# Substitutions at the interface of a minibinder with Methanobrevibacter Cas6

The target was the CRISPR-associated endonuclease Cas6 from Methanobrevibacter, possibly a single domain of it. The site consisted mainly of loops, against which an 83-residue minibinder set two helices and its N-terminal loop. All structures were computer models, and all binding outcomes were predicted from them rather than measured.

Target sequence: MDHTHYSIEEKIIREKEVDVNTSNEEYHYKFITPWLALNTQNFKKYNNLDDWKEKKLFLNKILIGNILSMAKGLGIIVNRRIYVKTHLEPVSVNYKSVKMLGFTGEFKVRFKIPDYFGFGKGVSQGFGSVKQIIDEE

Starting binder sequence: EKKIRYSLAQIIAIIRHLIGLFRNLQKEKKKEKHLSENAKFVYKELKKQLKSFLKYLKKKPKNSNDKEIKKLIAILEKLLKSQ

Each mutant was built on, and compared with, the current lead, initially the starting binder. All substitutions were in the binder.

## I4->L + Y6->H + Q49->F

Loop residues I4 and Y6 both touched target N21 and K112, with Y6 hydrogen-bonding to the K112 backbone and reaching P114. Q49, in helix 2, lay against target Y116. Once the three substitutions were introduced, the predicted interaction weakened, and they were dropped. No reliable pose emerged, so the cause could not be traced.

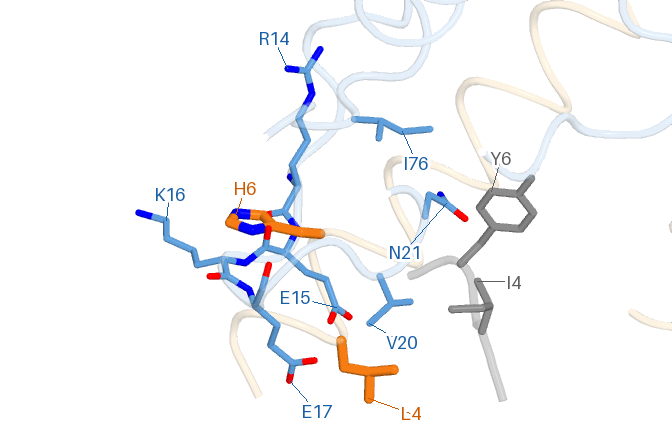
Y6->H and I4->L overlaid on the earlier pose near target V20, N21 and I76, with old side chains gray, new ones orange and target residues blue. Here and below, any dashes link polar atoms that lie close in one sampled model; the text counts only contacts that most of the models share.

## K2->D

K2, in the N-terminal loop, had no consistent target contact. This charge reversal was expected to leave the complex about as stable, and was not kept. D2 only grazed target V18, suggesting that charge mattered little here.

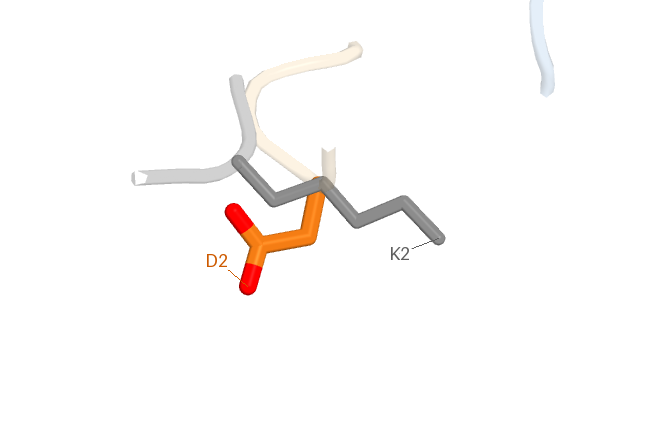
K2->D, with the old binder overlaid on the new pose and no target residue close enough to show.

## N24->S

N24, in helix 1, rested against target S124. Serine made predicted binding stronger, and this mutant became the current lead. S24 kept the same partner while the pose shifted. A smaller polar side chain may have let the helix settle better, although the contacts alone did not explain the gain.

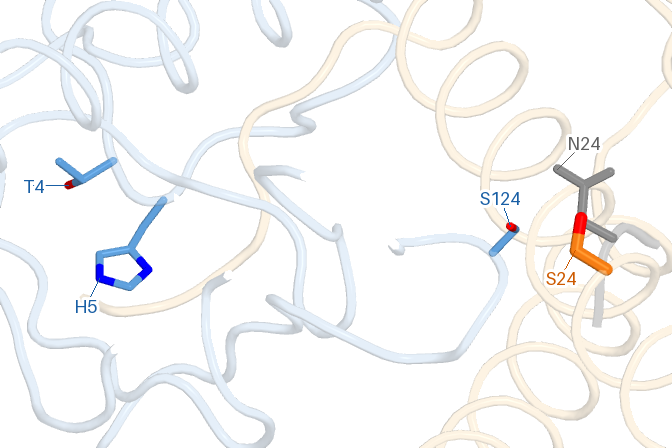
N24->S beside target T4, H5 and S124.

## E45->S

E45, in helix 2, lay against target Y116 and hydrogen-bonded to it. Benchmarked against the current lead, the serine mutant ranked lower for predicted binding and was discarded. In a shifted pose, S45 still touched Y116 but lacked the hydrogen bond, probably because it was too short.

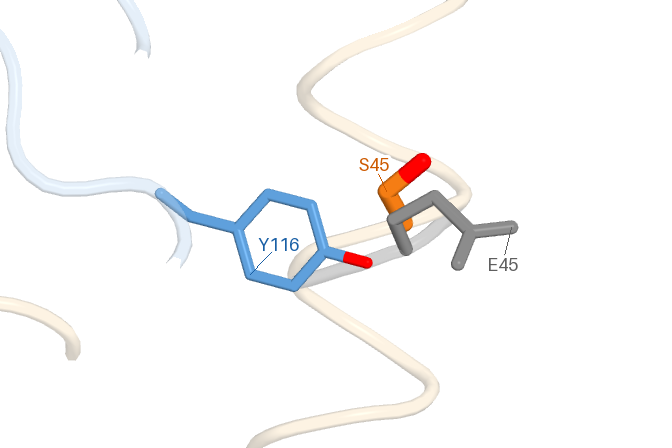
E45->S beside target Y116.

## S7->T + L18->F + Q49->E

Loop residue S7 touched target I13, L18 in helix 1 touched F117, and Q49 touched Y116. The predicted binding of this mutant improved, and all three substitutions were carried forward. As the binder shifted, F18 spread across target P114, Y116 and F117, while E49 stayed on Y116 and T7 brushed E17. Binder I4 also picked up target V20 and Y27. An aromatic ring plausibly suited the proline and aromatic patch, but no single substitution could be credited.

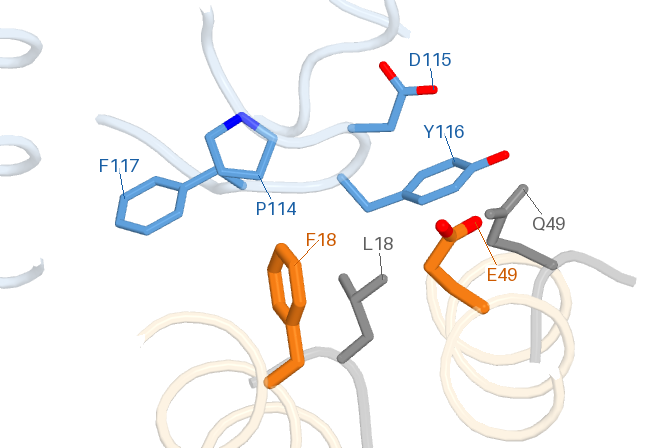
L18->F and Q49->E beside target P114, D115, Y116 and F117.

## I14->Y

I14, in helix 1, nestled against target L74 and P114. With tyrosine, modelled engagement of the target waned sharply, and isoleucine was retained. No dependable pose was obtained. A long ring with a polar tip presumably did not fit this nonpolar space.

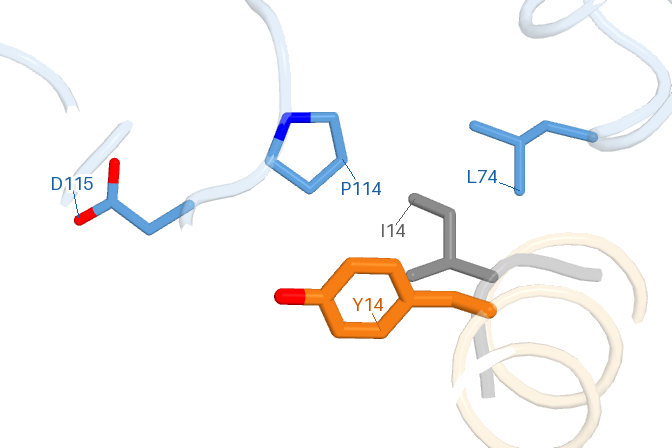
I14->Y beside target L74, P114 and D115.

## F18->A + F41->W + K60->E

F18 covered target P114, Y116 and F117, F41 in helix 2 touched I32, and loop residue K60 had no lasting partner. Once these substitutions were made, the predicted interaction weakened greatly, and the mutant was rejected. The pose moved and A18 lost its target contacts, whereas W41 stayed on I32 and E60 skimmed target Y6. Losing the ring at position 18 was the likeliest cause, though it was not tested alone.

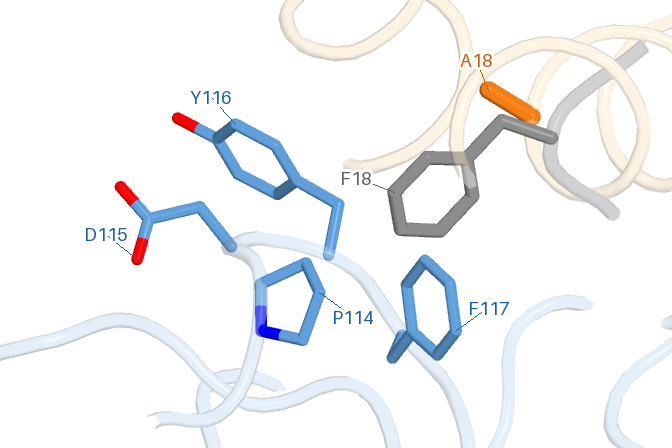
F18->A beside target P114, D115, Y116 and F117.

## Y6->W

In the current lead, Y6 contacted target V20 and P114. Tryptophan was expected to strengthen the complex, and was adopted. In the shifted pose, W6 lay against target I76, K112, I113 and P114, while binder I4 lost V20, Y27 and K112. The larger ring apparently covered enough mostly nonpolar surface to outweigh that loss.

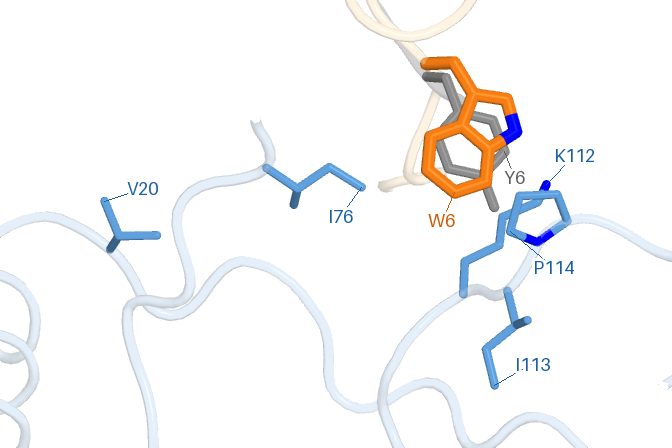
Y6->W among target V20, I76, K112, I113 and P114.

## N38->H

N38, in helix 2, touched target T33 and G126. Histidine made predicted binding essentially no different and was not kept. The binder moved, and H38 met target T33, P34 and F127, seemingly trading one set of contacts for another of similar value.

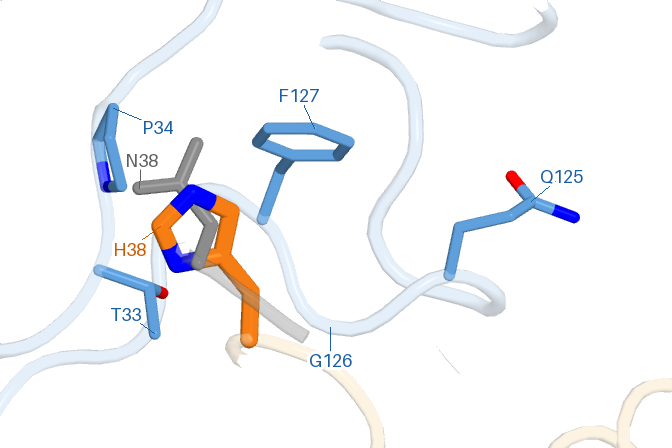
N38->H beside target T33, P34, Q125, G126 and F127.

## E49->D

E49 lay against target Y116. Compared with the current lead, the aspartate mutant ranked lower for predicted binding, so glutamate stayed. D49 still touched Y116, in an altered pose. Because the charge was conserved, the shorter reach was the probable cost.

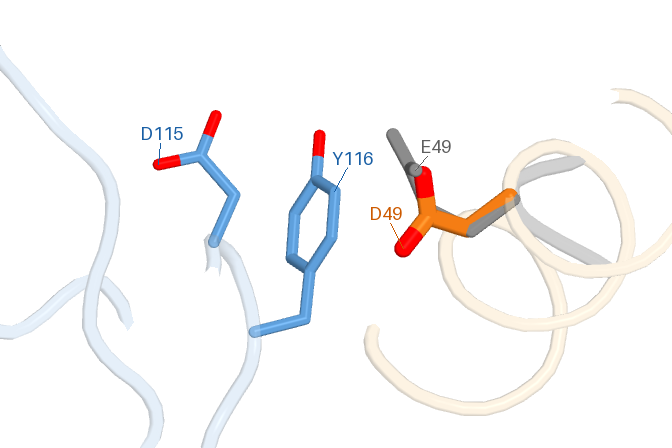
E49->D near target D115 and Y116, with the old binder overlaid on the new pose.

## V42->G

V42, in helix 2, sat against target G126. Binding was predicted to weaken with glycine, and the substitution was dropped. G42 made no stable contact, although the shifted binder gained a hydrogen bond from Q10 to target D19 and a salt bridge from K60 to target E15. These apparently did not offset the lost packing, and glycine may also have loosened the helix.

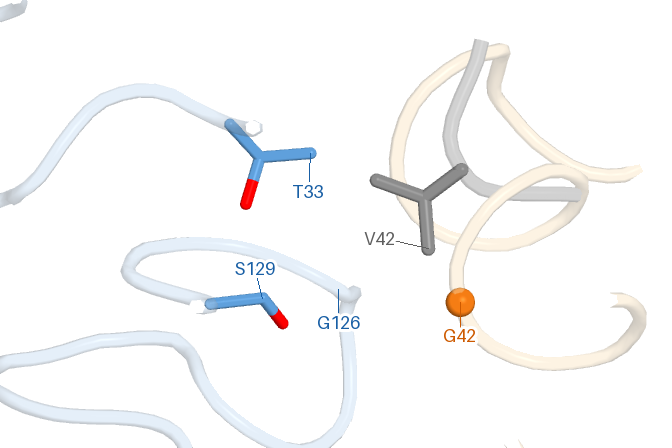
V42->G beside target T33, G126 and S129.

## F41->I

F41 leaned on target I32. With isoleucine, modelled engagement of the target intensified, and this mutant became the current lead. I41 contacted target T33 instead. A compact aliphatic side chain may have fitted this loop better than a ring.

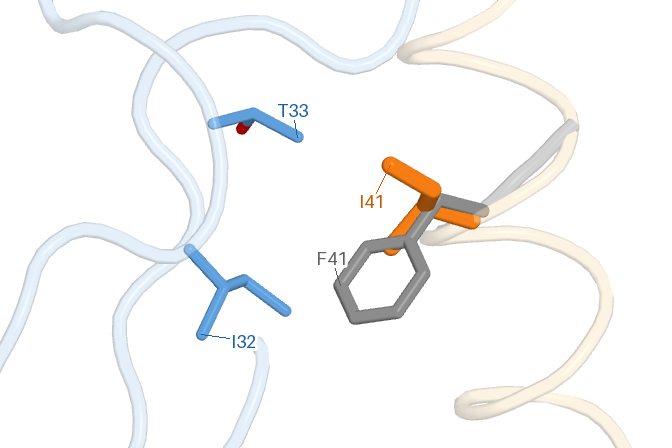
F41->I near target I32 and T33, with the old binder overlaid on the new pose.

## K44->R

K44, in helix 2, made no persistent target contact. Once arginine was introduced, the predicted interaction remained much the same, and lysine was retained. R44 preserved the charge and likewise found no partner.

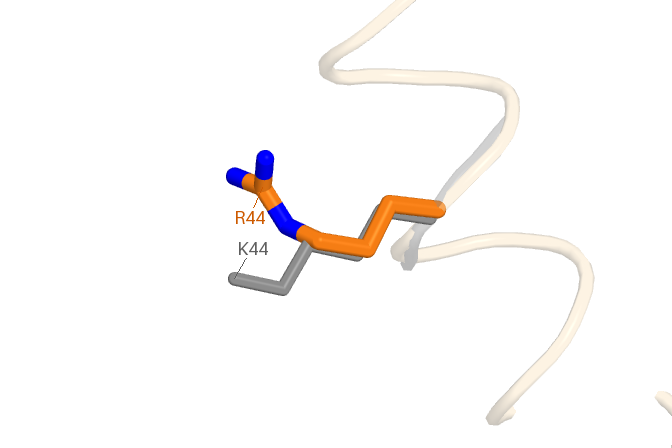
K44->R, with no target residue close enough to show.

## R5->A

Loop residue R5 lay against target E15 and E17. Alanine was expected to leave the complex largely unchanged, and was not adopted. A5 touched only E15. Despite its acidic neighbours, the arginine seemed to contribute little, perhaps because exposed charges are well solvated by water.

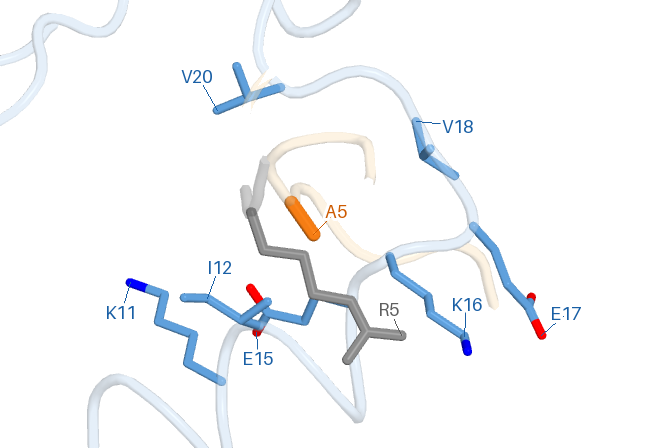
R5->A near target E15, K16, E17 and V18.

## K3->F

K3, also in the N-terminal loop, had no regular target partner. Phenylalanine made no appreciable difference to predicted binding and was not kept. F3 found no surface to cover. The pose shifted, with binder R5 gaining a salt bridge to target E25 and binder I4 losing target S23.

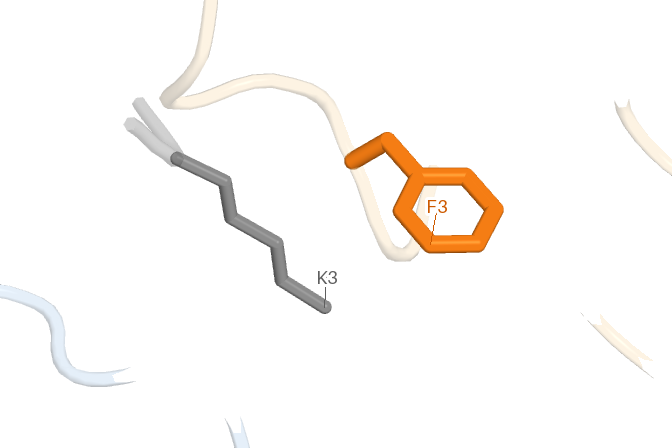
K3->F, with the old binder overlaid on the new pose and no target residue close enough to show.

## I4->K

I4 contacted target V18, V20, S23 and Y27. Set against the current lead, the lysine mutant ranked about equally for predicted binding, and the lead stood. The pose changed and K4 held no consistent contact, suggesting that the packing of I4 was dispensable.

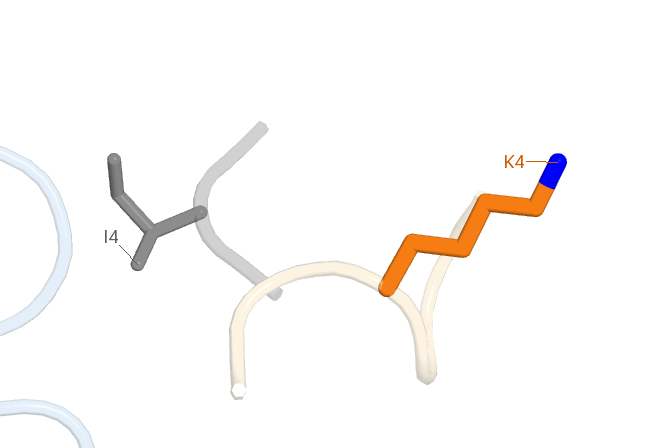
I4->K, with the old binder overlaid on the new pose and no target residue close enough to show.

## The resulting design and the target's preferences

The best design carried Y6->W + S7->T + L18->F + N24->S + F41->I + Q49->E, and was predicted to bind far better than the starting binder.

Final binder sequence: EKKIRWTLAQIIAIIRHFIGLFRSLQKEKKKEKHLSENAKIVYKELKKELKSFLKYLKKKPKNSNDKEIKKLIAILEKLLKSQ

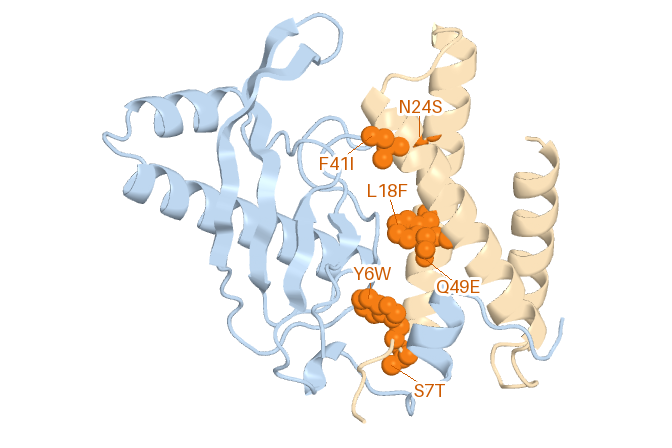
The final complex, with the target pale blue, the binder pale orange and side chains differing from the start as orange spheres.

The predictions favored a nonpolar core around target P114. On the binder, this meant a large aromatic at position 6, isoleucine at 14 against target L74, and probably phenylalanine at 18 across target Y116 and F117, although position 18 was never varied alone. Target Y116 was best served by glutamates at binder positions 45, which supplied a hydrogen bond, and 49. Compact side chains were preferred elsewhere: serine at 24, isoleucine at 41 against target T33, and valine at 42 against target G126.

The models argued against tyrosine at binder position 14, shortening either glutamate, glycine at 42 and, less certainly, alanine at 18. The single substitutions tried at positions 2 to 5, 38 and 44 had little predicted effect, even where they changed visible contacts.